The target is a deacylase from Bacillota.

Target sequence: MDIKNSPYPEGRTAFSIPVLGEKPINAVLLAGKRPGKTLVVTAGVHGNEYVGIQAVRELIREIQPLELSGRLLLVPLVNESGFYQGTHLIPADGKNLNRCFPGSTRGSTALRMAHALESALYNQADFLVDLHGGGASESMTPLAFFPVGAGAEMTRITRAAGNALTVDFLVQSYADNGLYSYANRCQIPSLLLERGGGAAWDDAQVHACKQNIYELMDHLGILSCKKTLSPPQEIQEARYEEAAEAGFWYCRKKPGEPIYKGEVLGNLLNSQGELLQQCIAAYDGVVLYLTHALGVKKGGPLIAYGKRVSNTP

Starting minibinder sequence: SEKEEKIIELISILINSFHSVPFAYKKVKNSKGESPEKQKELKKFYINKIKYYFEIKEMLKEAIQ

Predicted starting complex, target first:
Amino acid sequence: MDIKNSPYPEGRTAFSIPVLGEKPINAVLLAGKRPGKTLVVTAGVHGNEYVGIQAVRELIREIQPLELSGRLLLVPLVNESGFYQGTHLIPADGKNLNRCFPGSTRGSTALRMAHALESALYNQADFLVDLHGGGASESMTPLAFFPVGAGAEMTRITRAAGNALTVDFLVQSYADNGLYSYANRCQIPSLLLERGGGAAWDDAQVHACKQNIYELMDHLGILSCKKTLSPPQEIQEARYEEAAEAGFWYCRKKPGEPIYKGEVLGNLLNSQGELLQQCIAAYDGVVLYLTHALGVKKGGPLIAYGKRVSNTP
Amino acid sequence: SEKEEKIIELISILINSFHSVPFAYKKVKNSKGESPEKQKELKKFYINKIKYYFEIKEMLKEAIQ
């Protein structure tokens, strides 16, 4: 189906995105009277990242399609089985869908889902935003990732869009195998928005997430909204520290806190209290997100931080 | 029936896969000012869409039999 190049009625239209041998993924098209760009919004690629899921459900009801210049293609819940089981993984094969791009027609469930999303969404999108909320054991501030490894034009377009958002940080990313990051490799401008943390949600976070979508629509000329004058702080050279061994994690920081080169950010201990690993700040910067859980597995995330890009009003 | 539902599912997937092929071709065609690495990556994207279309077509052929 090619909704971008075919006449569709103004208003709301429900779609199903077929996934071979699986329950289809539900989507909704909001089509306006006037021509314009198509914004694709996805949520629930990780089924337990609730803020974006609820925000999209509310936007489907709240947006008046006839006021749009262009279209919204909204996917409120990609990973439905993960949502009901409280996991970020695809339960059928245990895979992280946001590491499965490009997908496969003959692979396991997550790979077939990735193929279905590419085939249905990428050719519709003038811009794509993928709504996430961090891990169930993570604490974070609201941020957006944009690509720096998919070519200068994608970086320029997505940086400009990210600077229109009310979030704390706009983070340079080299990710390349997720829904948003593979889209950028295919020259489809895309962002990943992080809001939530800890498998938590509330009305204030949902409202802020909806506002980010209105800000993006305004940036794209789809629907005017009240603009913020305070762009996010751009972050470069982000580091993602992981546990070398399973252990007891004692983080000394909170999201958004400044850090200084040489500062101890946290300690990983074994069950006898012996030091296994120490996370030390490689440079001056700021904490993006961290694991607040005491127990971590080998390879599990500990703390993410990055260097501020010089950014004067 | 279950067989008929699978055939209908595969037809829907085949249609989506088919529509993605000219889109991917347009990305390749429009990449002539980009780096060689970017052009190669877009060609991979296009080749994958062709591959996926024929794989779904084979699945449909098998399901009909």
């Amino acid at each position: 189906m090619d909704i971008k190049n075919s006449p569709y009625p103004e208003g709301r239209t429900a779609f199903s995105i077929p996934v071979l041998g699986e329950k289809p993924i539900n989507a909704v098209l909001l089509a306006g009277k006037r021509p314009g760009k198509t914004l694709v919004v996805t949520a629930g690629v990780h089924g337990n990242e609730y803020v974006g899921i609820q925000a999209v459900r509310e936007l489907i009801r709240e947006i008046q399609p006839l006021e749009l210049s262009g279209r919204l293609l909204l996917v409120p819940l990609v990973n439905e089985s993960g949502f009901y089981q409280g996991t970020h993984l695809i339960p059928a094969d245990g895979k992280n869908l946001n590491r499965c791009f490009p997908g496969s027609t003959r692979g396991s469930t997550a790979l077939r889902m990735a193929h279905a999303l590419e085939s249905a969404l990428y050719n519709q999108a003038d811009f794509l935003v993928d709504l996430h909320g961090g891990g169930a054991s993570e604490s974070m501030t609201p941020l957006a990732f944009f690509p720096v490894g998919a070519g200068a034009e994608m970086t320029r377009i997505t940086r400009a869009a990210g600077n229109a958002l009310t979030v704390d940080f706009l983070v340079q990313s080299y990710a390349d195998n997720g829904l948003y990051s593979y889209a950028n490799r295919c020259q489809i401008p895309s962002l990943l928005l992080e809001r939530g943390g800890g498998a938590a949600w509330d009305d204030a976070q949902v409202h802020a997430c909806k506002q980010n979508i209105y800000e993006l629509m305004d940036h794209l000329g789809i629907l005017s909204c009240k603009k913020t004058l305070s762009p996010p702080q751009e972050i470069q050279e982000a580091r993602y520290e992981e546990a070398a061994e399973a252990g007891f994690w004692y983080c000394r920081k909170k999201p958004g806190e400044p850090i200084y080169k040489g500062e101890v950010l946290g300690n990983l201990l074994n069950s006898q209290g012996e030091l296994l690993q120490q996370c030390i700040a490689a440079y001056d910067g700021v904490v993006l997100y961290l694991t607040h859980a005491l127990g971590v597995k080998k390879g599990g995330p500990l703390i993410a931080y990055g260097k501020r890009v010089s950014n004067t009003p | 029936s279950e067989k008929e539902e699978k055939i209908i599912e595969l037809i829907s997937i085949l249609i989506n896969s088919f529509h993605s092929v000219p889109f991917a071709y347009k990305k390749v065609k429009n990449s002539k000012g980009e780096s060689p690495e970017k052009q190669k990556e877009l060609k991979k994207f296009y080749i994958n869409k062709i591959k996926y279309y024929f794989e779904i077509k084979e699945m449909l052929k098998e399901a009909i039999q």

All structures and binding effects described here come from computational prediction, and none has been measured.

The first step, binder mutation E34A, is computed to be unfavorable. E34 lies in a binder loop and only grazes target Q187. The alanine variant cannot be placed on the target with confidence, so its contacts offer no explanation. The starting design remains the template, the best design so far and the one on which the next step is made.

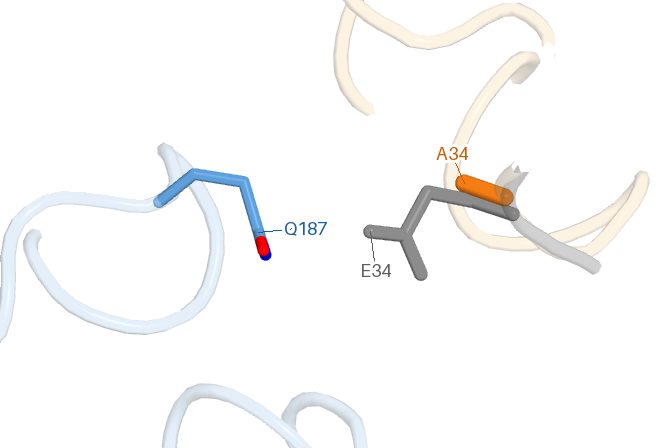
E34A is shown with target Q187, with the old side chain in gray, the new one in orange and target residues in blue. Each close-up shows one of several predicted models, with close polar atoms joined by dashes; some don't hold up in repeat predictions, and the text doesn't count them.

Step 2 combines E9M, I15M and Y52T, and predicted affinity is essentially unchanged. In binder helix 1, M9 still rests against target L20 but lacks the glutamate's hydrogen bond to the backbone of target G21, while position 15 only brushes target M1 with either side chain. In helix 2, the shorter T52 keeps contact with target H115 but gives up the tyrosine's packing against target T105 and its hydrogen bond to the target G103 backbone. Elsewhere, binder E55 gains a salt bridge with target R106, and binder K38 leaves target Q187. Gains and losses may offset each other, but the individual effects cannot be separated. The template is retained.

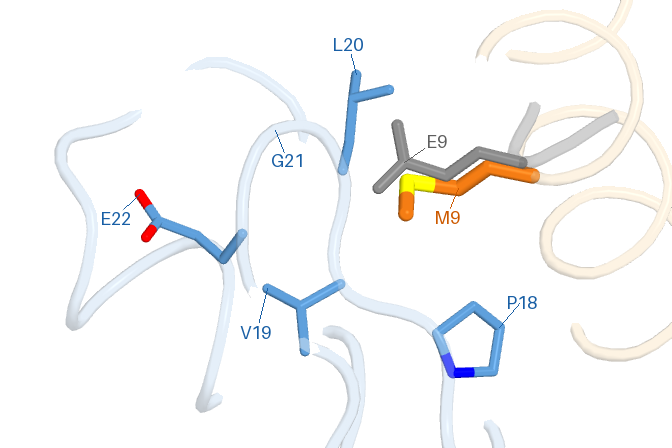
E9M is shown with target P18, V19, L20, G21 and E22.

In step 3, H19R scores below the template. Both histidine and arginine at this helix 1 position lie against target M1 and D2, and the variant adds a hydrogen bond from binder S20 to target N123. These contacts do not account for the decline, and the mutation is not adopted.

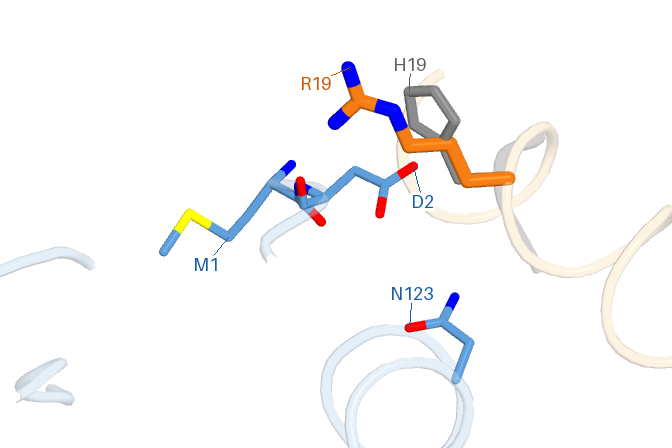
H19R is shown with target M1, D2 and N123.

Step 4, N16M, is predicted to strengthen binding greatly. The asparagine, in helix 1, hydrogen-bonds to the backbone of target M1 and touches target S119. Methionine forfeits that bond but fits against target P18, A116, S119 and A120. Proline and alanine present a nonpolar surface, and covering it with a long, flexible hydrophobic side chain is probably worth more than the lost polar contact. This variant becomes the template.

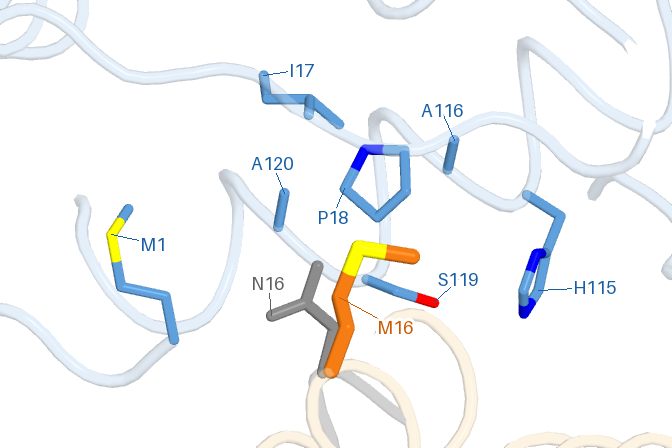
N16M is shown with target residues including M1, P18, A116, S119 and A120.

Step 5 makes H19R on the template carrying M16, and predicted affinity rises. The histidine's contacts with target M1 and D2 give way to a glancing contact between arginine and target N123, while binder S20 gains a hydrogen bond to the backbone of target S119. The only sequence difference from step 3 is N16M, so the effect of H19R depends on the residue one helical turn away. The benefit may come from a local adjustment of the helix more than from the arginine's own contacts. H19R is carried forward.

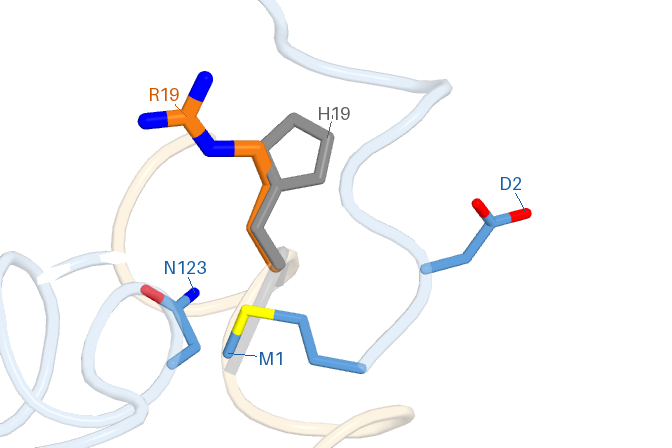
H19R is drawn alongside target M1, D2 and N123.

F45Y, in step 6, scores about level with the template. The phenylalanine, in helix 2, sits against target Y122, Y182 and C186. Tyrosine keeps the latter two contacts and trades Y122 for packing and a hydrogen bond with target E118, whose carboxylate suits a hydroxyl donor. Binder K49 gains contacts with target E118 and S119, and binder R19 reaches target D2, but binder S20 loses its bond to the target S119 backbone. The exchange appears to bring no net benefit, and the template stands.

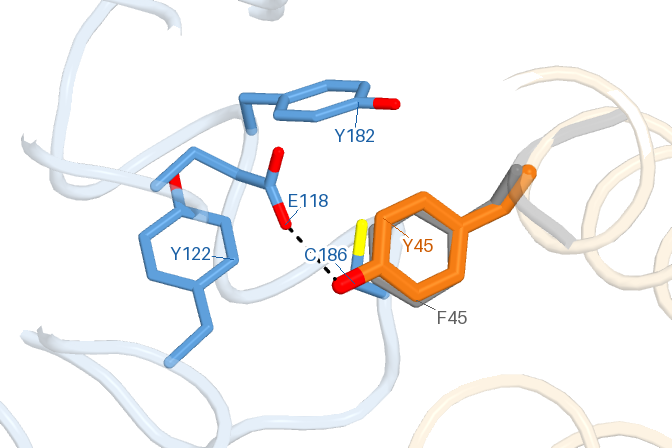
F45Y is shown with target E118, Y122, Y182 and C186.

Step 7, S17E, is predicted to weaken binding. The serine in helix 1 scarcely reaches target H115 and S119, whereas the longer glutamate hydrogen-bonds to both. Binder F45 and K49 also gain contacts with target E118 and S119, respectively. However, binder L10 parts from target L20, binder M59 parts from target T105, and the bond from binder S20 to the target backbone disappears. Accommodating glutamate in this template may cost more across the interface than the new bonds return. The mutation is set aside.

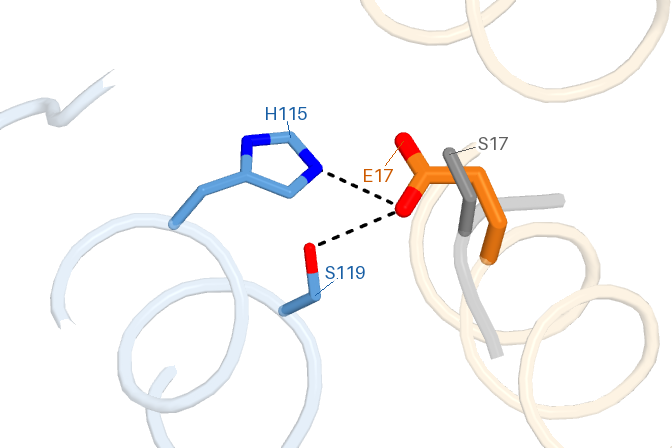
S17E is shown with target H115 and S119.

With E9F in step 8, predicted affinity falls sharply. Binder E9 lies against target L20 and hydrogen-bonds to the target G21 backbone. Phenylalanine makes neither contact and settles on target P18 and V19 instead. Binder L10 also loses target L20, and binder S20 loses its bond to target S119. Because the step 2 variant lacks the G21 bond without a net penalty, the likelier cause is that the bulky ring disturbs packing around L20. The template keeps E9.

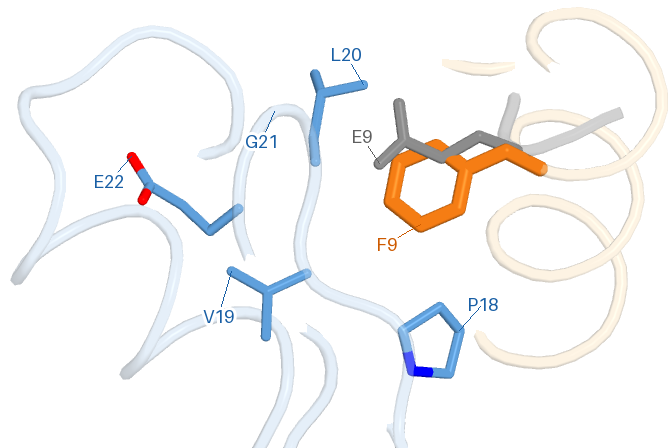
E9F is shown with the target loop from P18 to E22.

Step 9, S20Y, is computed to be strongly unfavorable. In the template, this small helix 1 residue hydrogen-bonds to the backbone of target S119. No reliable binding arrangement is obtained for the tyrosine variant. An aromatic ring may not fit so close to the target helix, although that remains a conjecture without a dependable structure. S20 is kept.

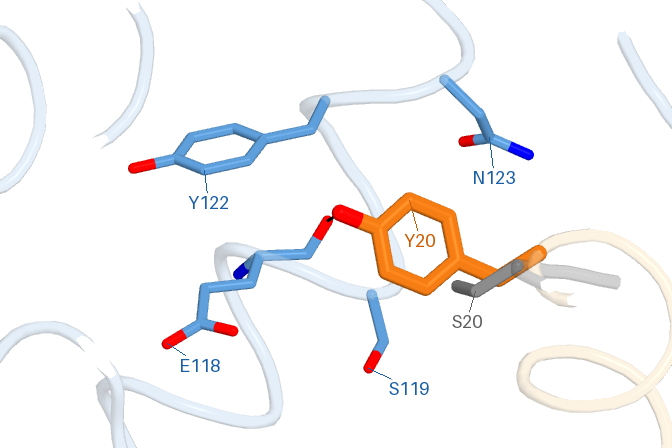
S20Y is shown with target E118, S119, Y122 and N123.

In step 10, K38L scores above the template. The lysine, in helix 2, hydrogen-bonds to the backbone of target A150 and leans on target Q187. Leucine preserves the Q187 contact without the hydrogen bond, and binder R19 gains contact with target D2. A plausible reading is that leucine supplies the packing without the cost of drawing a charged group partly out of water, and it is also well suited to a helix. K38L joins the template.

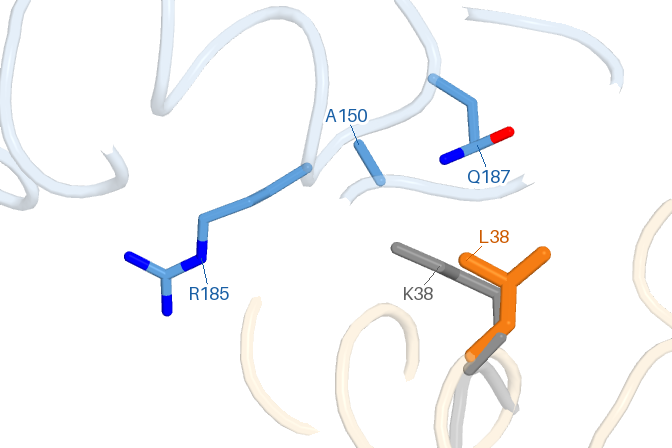
K38L is shown with target A150, R185 and Q187.

Step 11 introduces S17E, E34K and F45Y together, and the combination is predicted to strengthen binding. Binder S17, which only skims target H115, becomes a glutamate bonded to target H115 and S119. In the binder loop, E34 has no stable partner, whereas K34 forms a salt bridge with target E153. Binder Y45 keeps the phenylalanine's contact with target C186 and exchanges target Y122 for packing and a hydrogen bond with target E118. Binder K49 adds contacts with target E118 and S119, while binder S20 loses its bond to the target backbone.

On an earlier template, S17E alone is computed to be unfavorable and F45Y alone neutral. The new salt bridge is an appealing explanation, but E34K is never tested alone, the template now carries L38, and the packing losses of step 7 do not recur. The gain therefore belongs to the set, and all three mutations are carried forward.

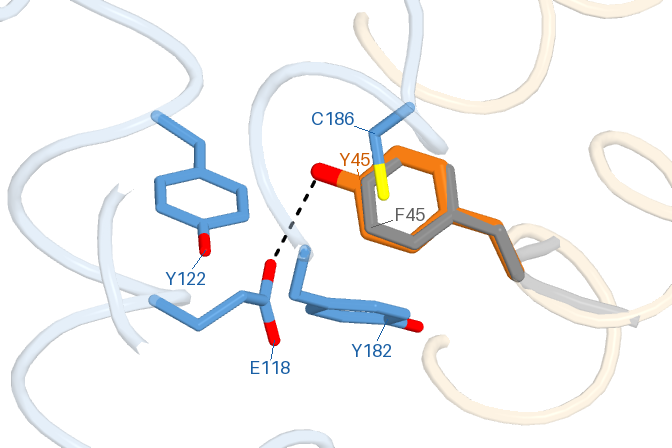
F45Y is drawn alongside target E118, Y122, Y182 and C186.

Step 12, E9V, leaves predicted affinity about where it is. Valine maintains contact with target L20 but cannot make the glutamate's hydrogen bond to target G21. Binder K6 comes into contact with target L20 as binder M59 leaves it. Together with steps 2 and 8, this suggests that packing on L20 matters more at binder position 9 than the hydrogen bond does. The template is unchanged.

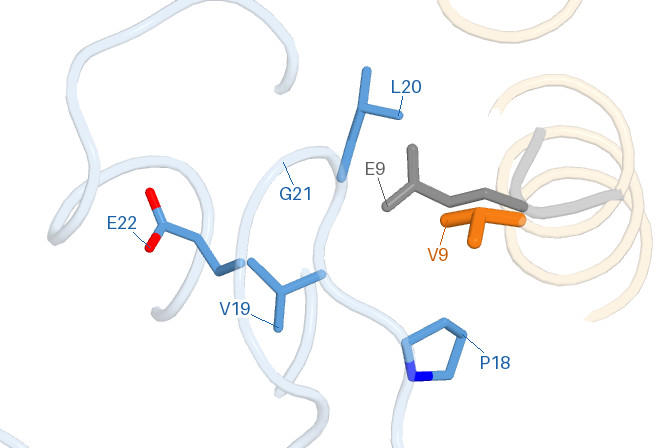
E9V is shown with target P18, V19, L20, G21 and E22.

Y52Q, in step 13, is computed to be roughly neutral. Glutamine retains the tyrosine's packing against target T105 and H115 but loses both the packing and the backbone hydrogen bond at target G103. Meanwhile, binder E17 gains packing against target H115, and binder S20 bonds to target N123 and the target S119 backbone. These additions may compensate, or the G103 contact may contribute little. Y52 stays in the template.

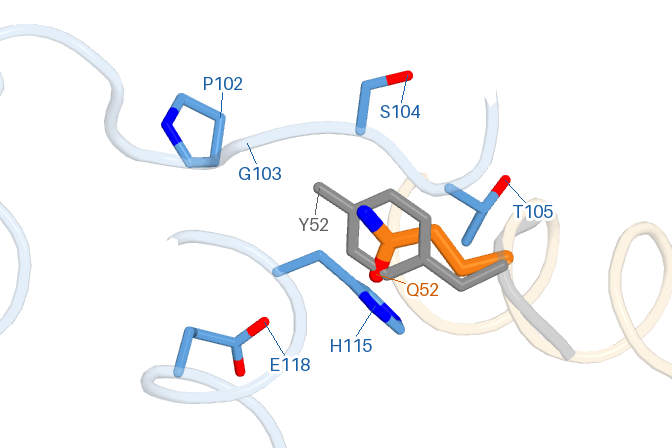
Y52Q is shown with target residues including G103, T105 and H115.

In step 14, L38I is comparable to the template by the score. Both isomers rest against target Q187, and binder Y45 picks up a contact with target Y122. The site seems to accept either branching pattern in an aliphatic side chain of this size, and the template keeps L38.

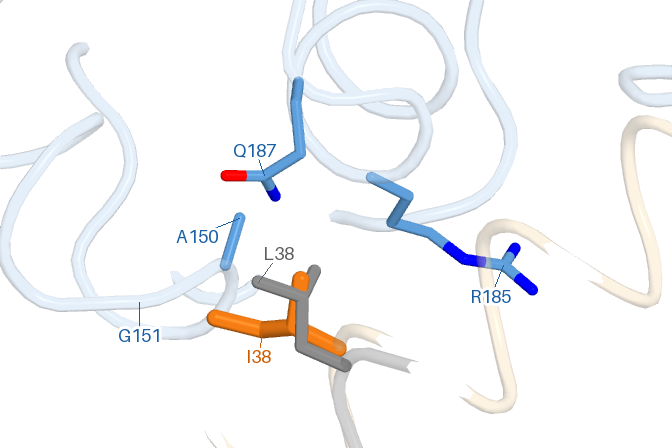
L38I is shown with target A150, G151, R185 and Q187.

The best design overall is the one from step 11, which carries N16M, S17E, H19R, E34K, K38L and F45Y. It scores far above the starting design, and its interface is predicted with confidence.

Final sequence: SEKEEKIIELISILIMEFRSVPFAYKKVKNSKGKSPELQKELKKYYINKIKYYFEIKEMLKEAIQ

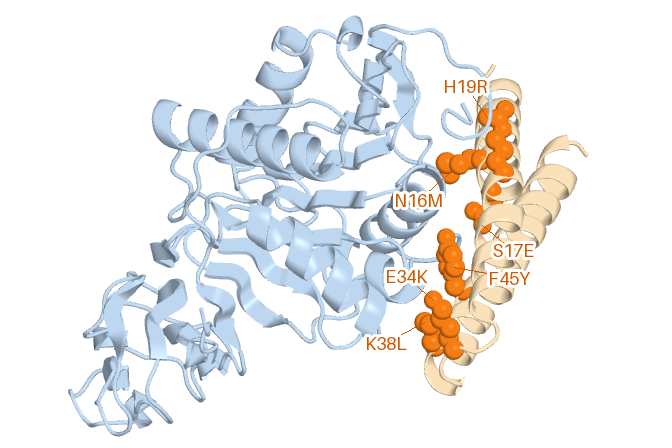
The final complex is shown with the target in pale blue, the binder in pale orange and the side chains that differ from the start as orange spheres.

Against this target, the predictions favor hydrophobic packing from binder helix 1, bordered by polar contacts. The clearest single gain comes from methionine at binder position 16, which covers target P18, A116, S119 and A120. Binder E9, L10, S12 and I13 line the target loop at P18 and L20, and binder F23 meets target Y122, N123 and I188. From helix 2, binder L38 and L42 cover the target surface at C186 and Q187, with leucine or isoleucine preferred to lysine at position 38. Binder Y52, E55, I56 and M59 gather around target T105, and binder E41 and K49 form salt bridges with target R185 and E118, respectively. Many of these positions are never mutated, so their roles rest on the modelled contacts alone.

The predictions also favor binder E17, K34 and Y45 as a group, pairing glutamate with target H115 and S119, lysine with target E153, and tyrosine with target E118. Arginine at binder position 19 is favored only once M16 is present, while valine at 9 and glutamine at 52 are tolerated. The changes to avoid are large aromatic residues at binder positions 9 and 20, as seen with phenylalanine and tyrosine respectively, and, less severely, alanine at 34. Added hydrogen bonds do not by themselves ensure higher predicted affinity, particularly when packing elsewhere is lost.